# Side-chain changes in a minibinder against an AbiEi family antitoxin domain

The target is a type IV toxin-antitoxin system AbiEi family antitoxin domain-containing protein from Micrococcaceae, or possibly one domain of it.

Target sequence: MKVDTALALVDHRWPRQVVASTSDLAAAGLDSRVLTAAVQSGAVFRLRRGAYVRSSYWNTLTPCTAM

Starting minibinder sequence: SLERMLDALRAVFMTLLLPFTPEEEPEIRANMRKLERHLPRSMQREFRRSVDELIEFAKRGPSSAEKERFVEERIRRLRRAA

Co-folded model of the target and the binder:
């Protein structure tokens, strides 16, 4: 599967939860081919077997602090 | 926001309590170290401690109720550290 196609599917179909299971993603139409391509590109981070998070989402969670 | 971050961390902590083989543990720990670097500095020590405690807790075969209580206490400690 082409990387650009996989990334577009991730952008359009990622479920609402931040950490998604393999079954959550499959139900959303993000199968193993899509996930493999997205992990290899760095757009999705595999926390462990069966649990994934979008790399960009994780990077936006840092609280904004007034220093 | 802090509460959005803690909700995400709660989800991450629950995945640490899913079954894993001893061979998987080094990879899980390495992945948690990568996540740690994106957290506010004030939370990093407590996150590292929480990850270690959760991984060892998972090995004891806790019930679902024990898992929820264990995770919520770590989230409470992270909130205090923030």
């Amino acid at each position: 599967m082409k990387v650009d196609t996989a990334l577009a599917l991730v952008d359009h179909r990622w479920p609402r939860q931040v950490v998604a299971s393999t079954s959550d993603l499959a139900a959303a139409g993000l199968d193993s081919r899509v996930l493999t391509a997205a992990v290899q590109s760095g757009a999705v981070f595999r926390l462990r077997r069966g649990a994934y998070v979008r790399s960009s989402y994780w990077n936006t969670l840092t609280p904004c602090t007034a220093m | 926001s802090l509460e959005r971050m803690l909700d995400a961390l709660r989800a991450v902590f629950m995945t640490l309590l899913l079954p894993f083989t001893p061979e998987e543990e080094p990879e899980i720990r390495a992945n948690m170290r990568k996540l740690e670097r994106h957290l506010p500095r004030s939370m990093q020590r407590e996150f590292r401690r929480s990850v270690d405690e959760l991984i060892e807790f998972a090995k004891r075969g806790p019930s679902s109720a024990e898992k929820e209580r264990f995770v919520e206490e770590r989230i409470r400690r992270l909130r205090r550290a923030a």

All structures and changes in binding described here are computed predictions rather than experimental measurements.

## The binder's second helix and its neighbours

The first step swaps the binder's asparagine 31 to glutamate. In the second helix, Asn31 lies against target Phe45 and Leu47 and hydrogen bonds to the backbone of Arg46 and Leu47. The swap is predicted to be severely damaging, and the starting sequence remains the working design. The variant cannot be placed reliably on the target. An amide can both donate and accept hydrogen bonds, so it probably suits this strand's backbone better than a carboxylate, which only accepts them.

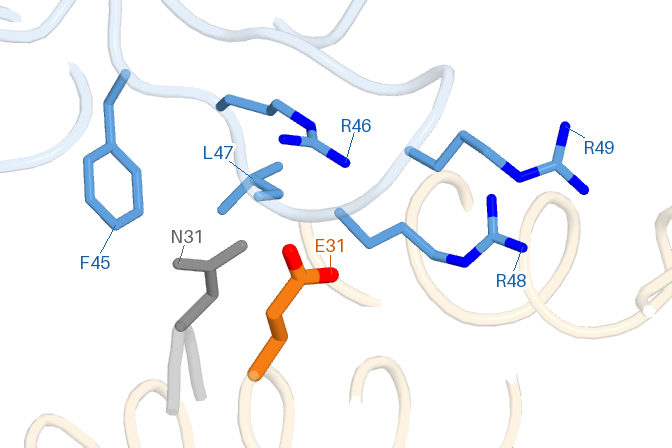
Binder asparagine 31 to glutamate beside target Phe45 through Arg49, with the old side chain in gray, the new one in orange and target residues in blue. The close-ups each come from a single predicted structure, whose polar contacts are dashed; the description keeps to bonds found in a majority of the models.

The next step combines methionine 5 to leucine with isoleucine 28 to lysine. Met5, in the binder's first helix, touches target Leu61 and Pro63, while Ile28, in the second, meets target Arg48. A large predicted loss follows, and neither swap is kept. No dependable binding arrangement emerges. Lysine could be repelled by Arg48, but its effect cannot be separated from that of the leucine.

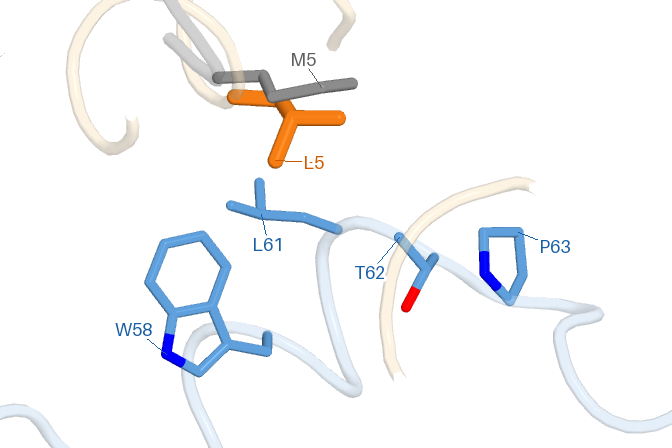
Binder methionine 5 to leucine, with target Trp58, Leu61, Thr62 and Pro63.

Histidine 38 to lysine alters a second-helix residue that rests on target Trp58, hydrogen bonds to Asn59 and makes a backbone hydrogen bond with Thr62. The swap is predicted to be tolerated, without displacing the working design. Lys38 keeps only the Trp58 contact, and binder Pro40 leaves target Pro63, suggesting that these links to the target's loop contribute little.

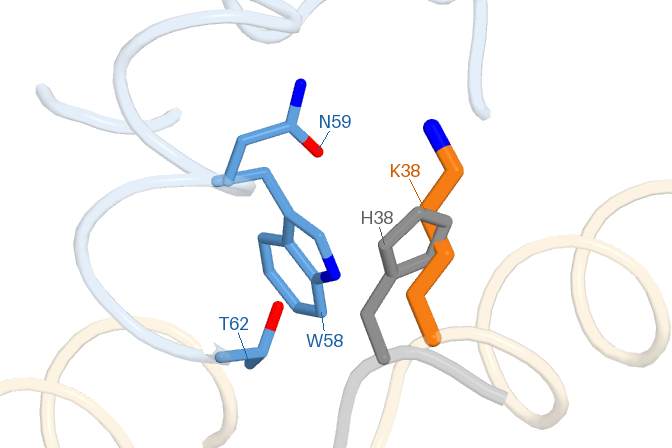
Binder histidine 38 to lysine, with target Trp58, Asn59 and Thr62.

Isoleucine 28 to tyrosine is then paired with leucine 35 to valine. Binder Ile28 touches target Arg48, and Leu35, two turns along, covers a hydrophobic patch formed by target Phe45, Leu47 and Trp58. The pair is predicted to be strongly damaging and is dropped. Tyr28 still meets Arg48, but Val35 reaches only Trp58, and binder Leu18 loses its hold on Arg48. Valine may be too short to span the patch, although the bulky tyrosine could also be responsible.

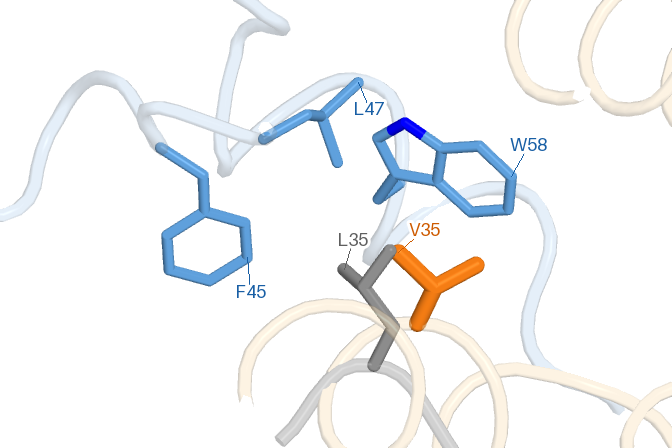
Binder leucine 35 to valine, with target Phe45, Leu47 and Trp58.

## Around the target's arginines

Proline 19 to asparagine changes the end of the binder's first helix, where Pro19 makes a backbone hydrogen bond to target Arg48. Predicted binding is essentially unchanged, and the working design stays as it is. Asn19 preserves the bond, as a main-chain interaction allows. Elsewhere contacts are traded, perhaps evenly: binder Ala11 shifts from target Val19 to Val18, for example, and binder Val12 from target Trp58 to Leu47.

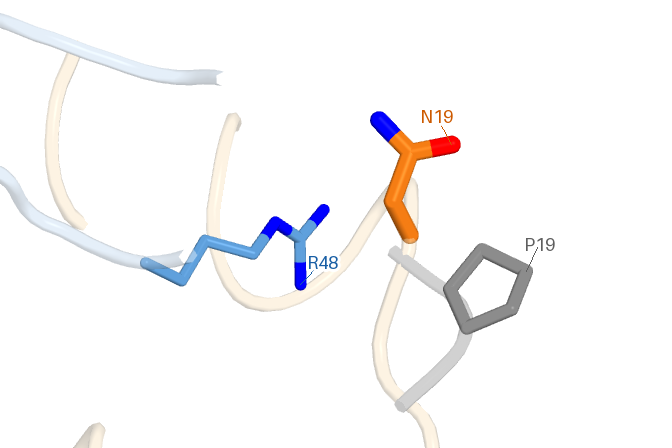
Binder proline 19 to asparagine beside target Arg48.

In the second helix, glutamate 24 to aspartate shortens a side chain that forms a salt bridge with Arg49 in a target loop. The result is a predicted loss, so glutamate stays. Asp24 keeps the bridge, binder Ala8 and Thr15 gain contacts with target Leu61 and Val19 respectively, and binder Pro40 parts from target Pro63. These changes do not readily explain the outcome.

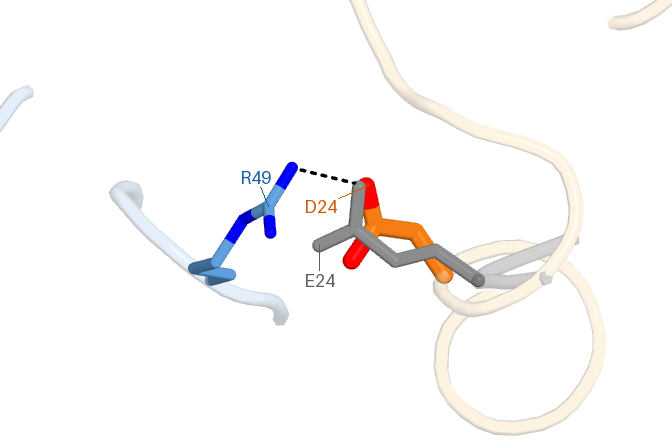
Binder glutamate 24 to aspartate near target Arg49, with the old binder laid onto the new pose.

Isoleucine 28 to leucine comes together with asparagine 31 to aspartate. The first position touches target Arg48, and the second bonds to the backbone of the target strand. This step brings a large predicted loss and is discarded. Leu28 keeps its contact, while Asp31 touches Arg48 and forms a salt bridge with target Arg46 in place of the backbone bonds. Binder Leu9, Met32 and Lys34 all withdraw from the hydrophobic patch. Neither swap is isolated, but as with glutamate earlier, an acid seems a poor substitute for the amide at position 31.

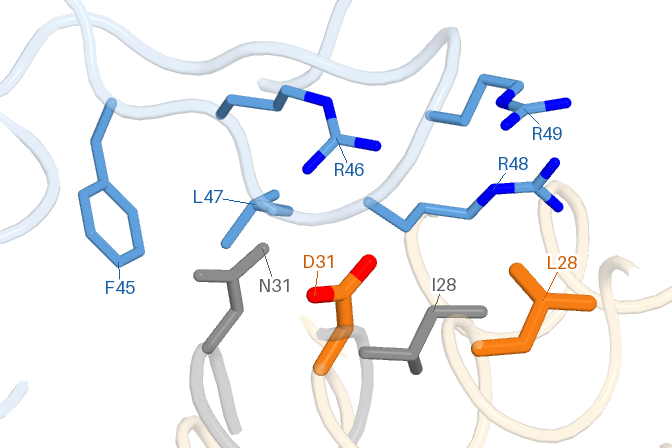
Binder asparagine 31 to aspartate and isoleucine 28 to leucine, with target Phe45 through Arg49.

## The binder's first helix and the hydrophobic patch

The next step joins alanine 11 to phenylalanine with leucine 35 to lysine. Binder Ala11 touches Val19 in a target loop, and binder Leu35 sits on target Phe45, Leu47 and Trp58. The combination is predicted to be highly damaging and is not retained. The modelled complex is too uncertain to assign contacts. Burying a charge against the hydrophobic patch is a plausible cause, though lysine is not tested alone.

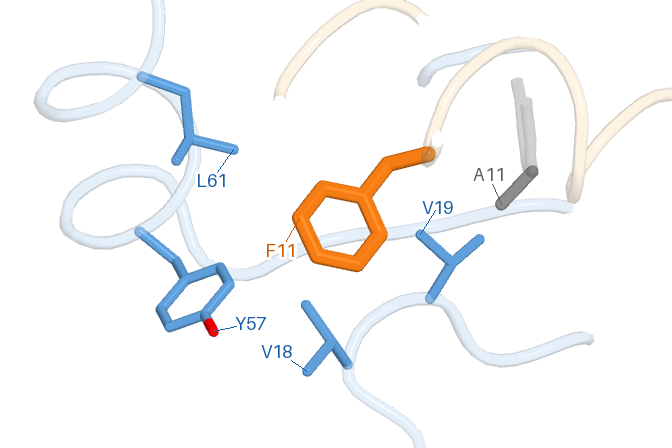
Binder alanine 11 to phenylalanine, with target Val18, Val19, Tyr57 and Leu61.

Valine 12 to isoleucine enlarges a first-helix residue that leans on target Trp58. The swap is predicted to be advantageous and enters the working design. Ile12 touches both Leu47 and Trp58 of the target, and the tryptophan also gains a hydrogen bond from binder His38 and a contact with binder Leu39. The extra carbon probably fills space in the patch while keeping it nonpolar.

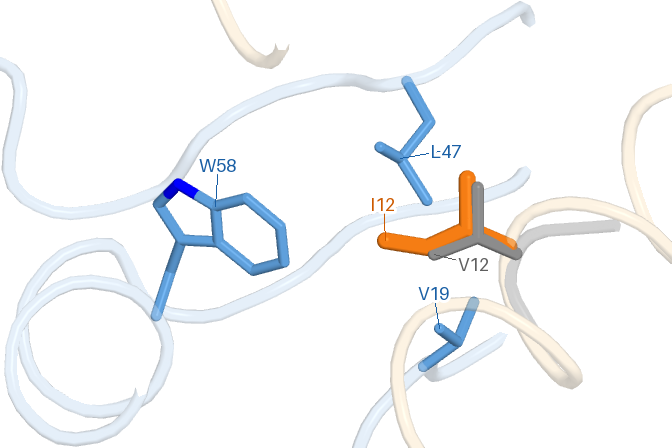
Binder valine 12 to isoleucine, with target Val19, Leu47 and Trp58.

Proline 19 to alanine is tried alongside phenylalanine 20 to arginine. Binder Pro19 has its backbone bond to target Arg48, which Phe20, in the following loop, only grazes. The predicted loss is large, and both swaps are set aside. Each new residue makes only marginal contact with Arg48, and binder Leu18 no longer rests against it, although binder Glu24 gains a salt bridge to it. An added positive charge near the target's arginines may be unfavourable, or the pair may disturb the turn between the helices.

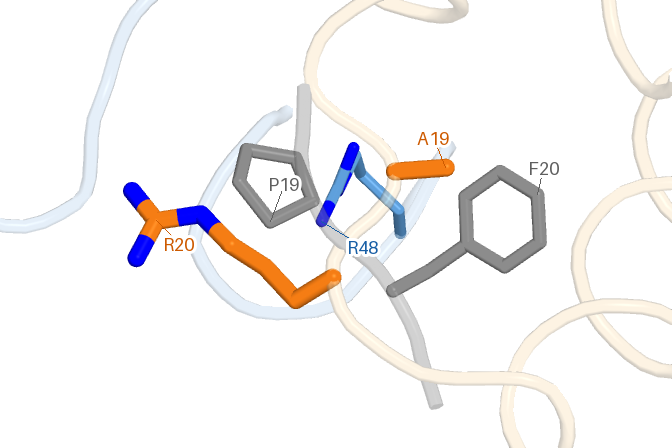
Binder proline 19 to alanine and phenylalanine 20 to arginine beside target Arg48.

Threonine 15 to aspartate replaces a first-helix residue that touches target Ala51 and makes a backbone hydrogen bond to Arg48. This yields a predicted gain, and Asp15 joins Ile12 in the working design. The aspartate keeps the backbone bond, adds a salt bridge to Arg48 and touches target Val19. Binder Arg4 and Ala8 now meet target Tyr57, and binder Ala11 moves to target Val18, while binder Leu9 leaves the patch and Leu18 loses its backbone bond. Charge pairing with Arg48 is the likeliest source of the benefit.

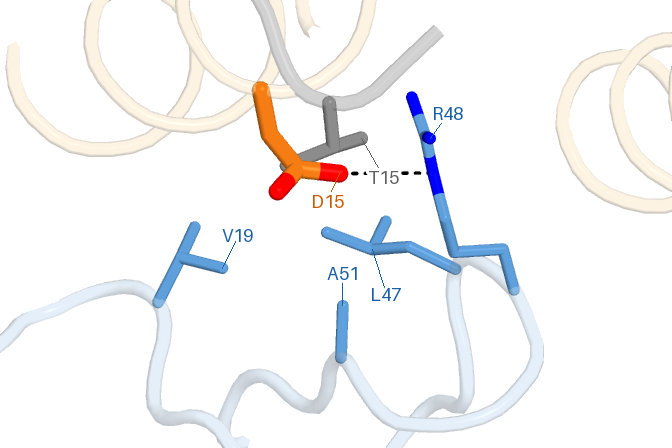
Binder threonine 15 to aspartate, with target Val19, Leu47, Arg48 and Ala51.

Alanine 11 to phenylalanine and proline 19 to asparagine now appear together. At this point binder Ala11 touches target Val18, and Pro19 retains its backbone bond to target Arg48. The pair is predicted to be advantageous, and both swaps are carried forward. Phe11 lies against Val18 and Asn19 against Arg48. Binder Ile12 additionally reaches target Val53, and binder Asp15 and Leu16 reach target Leu47, although the backbone bonds at positions 15 and 19 and the contacts of binder Ile28 and Lys34 fade. Closer seating of the first helix may explain the gain, which cannot be assigned to either swap. The result also points to Lys35 as the likelier problem in the earlier pairing with Phe11.

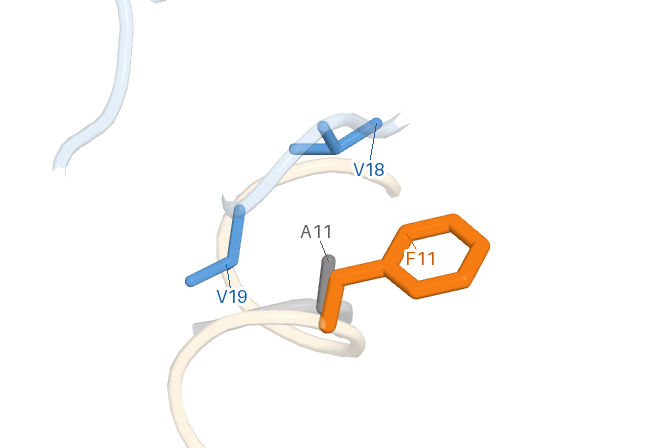
Binder alanine 11 to phenylalanine, with target Val18 and Val19.

Leucine 16 to asparagine changes a first-helix residue now in contact with target Leu47. A large loss is predicted, and leucine remains. The variant has no trustworthy placement on the target. A polar amide probably fits poorly against Leu47 and may also weaken the binder's own helical packing.

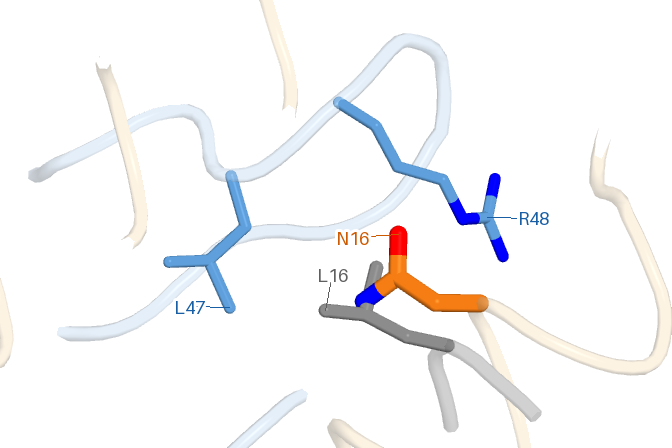
Binder leucine 16 to asparagine, with target Leu47 and Arg48.

## Along the target strand and beside Trp58

Lysine 34 to glycine removes a second-helix side chain that only brushes target Phe45. The swap is predicted to be tolerated but is not adopted. Gly34 has no consistent contact with the target. Binder Met32 leaves target Phe45 and Leu47 while binder Asn31 picks up Phe45, and on balance the lysine appears dispensable.

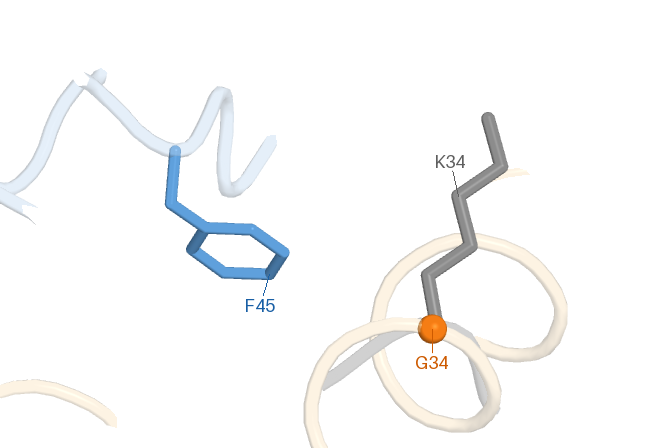
Binder lysine 34 to glycine beside target Phe45.

Glutamate 27 to aspartate shortens the second-helix acid that pairs with target Arg46. There is no appreciable predicted gain or loss, and the working design keeps glutamate. Asp27 forms the same salt bridge, presumably because the long, flexible arginine can accommodate either length.

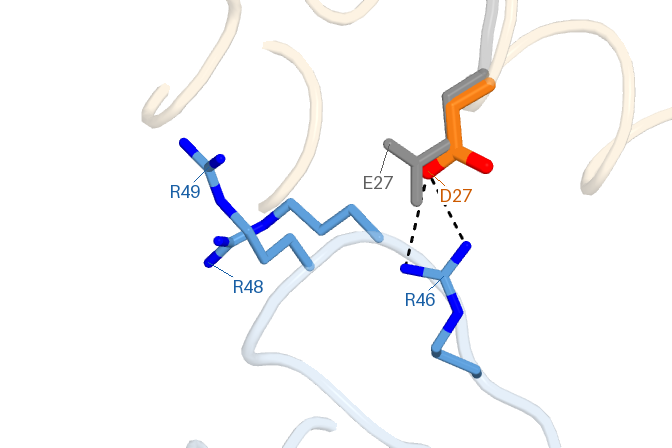
Binder glutamate 27 to aspartate, with target Arg46, Arg48 and Arg49.

In the loop after the second helix, leucine 39 to tyrosine replaces a residue that now makes only glancing contact with target Trp58. The predicted effect is neutral, and the swap is left out. Tyr39 settles against Trp58, but binder Met32 loses target Phe45 and Leu47, so the changes may offset each other.

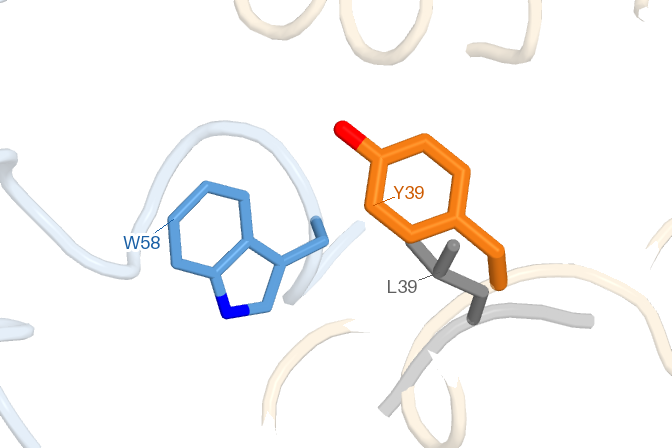
Binder leucine 39 to tyrosine beside target Trp58.

Asparagine 19 to histidine revisits the end of the first helix, where Asn19 lies along target Arg48. Histidine is predicted to be tolerated, with asparagine staying in the working design. His19 makes the same contact, which suggests that it does not depend on the amide.

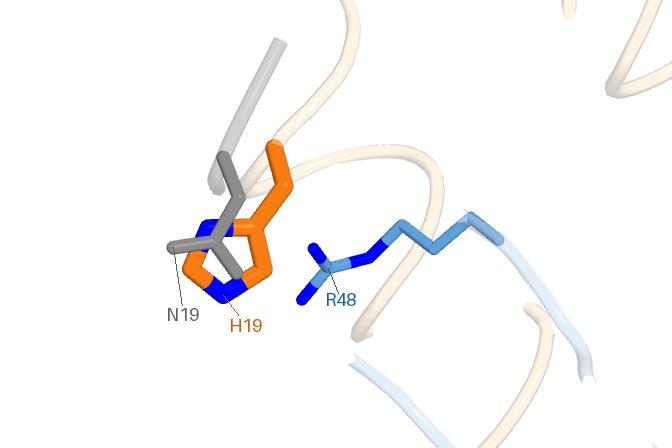
Binder asparagine 19 to histidine beside target Arg48.

Glutamate 27 to leucine is combined with leucine 35 to isoleucine. Binder Glu27 forms the salt bridge with target Arg46, and binder Leu35 now touches target Phe45 and Trp58. Together the swaps are predicted to be severely damaging, and neither is kept. Leu27 finds no lasting partner. Ile35 retains both aromatic contacts, but binder Asp15 and Leu16 lose target Leu47, and binder Met32 loses target Phe45. The missing salt bridge may be responsible, as may isoleucine's branching close to the backbone, which could alter how the helices sit.

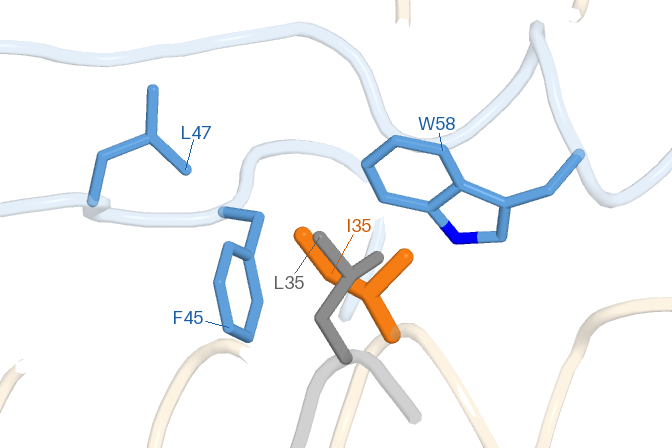
Binder leucine 35 to isoleucine, with target Phe45, Leu47 and Trp58.

## The interface as a whole

The best design carries alanine 11 to phenylalanine, valine 12 to isoleucine, threonine 15 to aspartate and proline 19 to asparagine, all in the first helix. It shows a large predicted gain over the starting sequence, and its interface is modelled with confidence.

Final sequence: SLERMLDALRFIFMDLLLNFTPEEEPEIRANMRKLERHLPRSMQREFRRSVDELIEFAKRGPSSAEKERFVEERIRRLRRAA

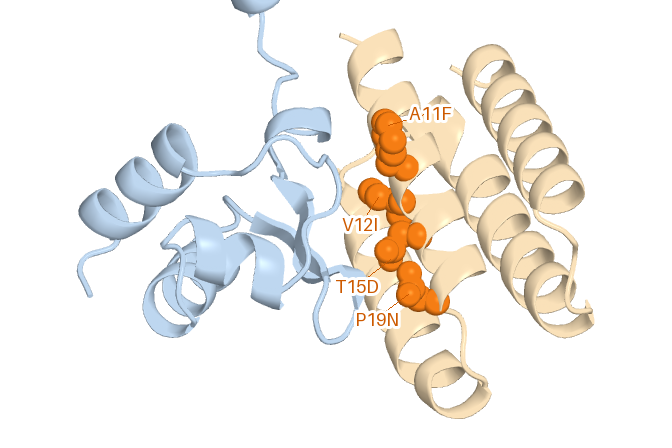
The final complex, with the target in pale blue, the binder in pale orange and side chains that differ from the start as orange spheres.

The predictions favour a binder that covers target Phe45, Leu47, Val53 and Trp58 with closely fitting nonpolar side chains: isoleucine at binder position 12 and leucine at 16 and 35. Beside this patch they favour acids facing the target's arginines, with aspartate at 15 for Arg48 and either glutamate or aspartate at 27 for Arg46. Asparagine is preferred at binder position 31, where it bonds to the strand's backbone, and glutamate fares better than aspartate at 24. Binder Phe11 and Asn19, against target Val18 and Arg48, are favoured as a pair, with histidine serving about as well at 19. Binder positions 34, 38 and 39 accept the swaps tried.

The predictions argue against an acid at binder position 31 and a polar residue such as asparagine at 16. With less certainty, because the swaps come in pairs, they also argue against a charged or beta-branched residue at 35, removal of the acid at 27, and added positive charge at 20 or 28, close to the target's Arg48.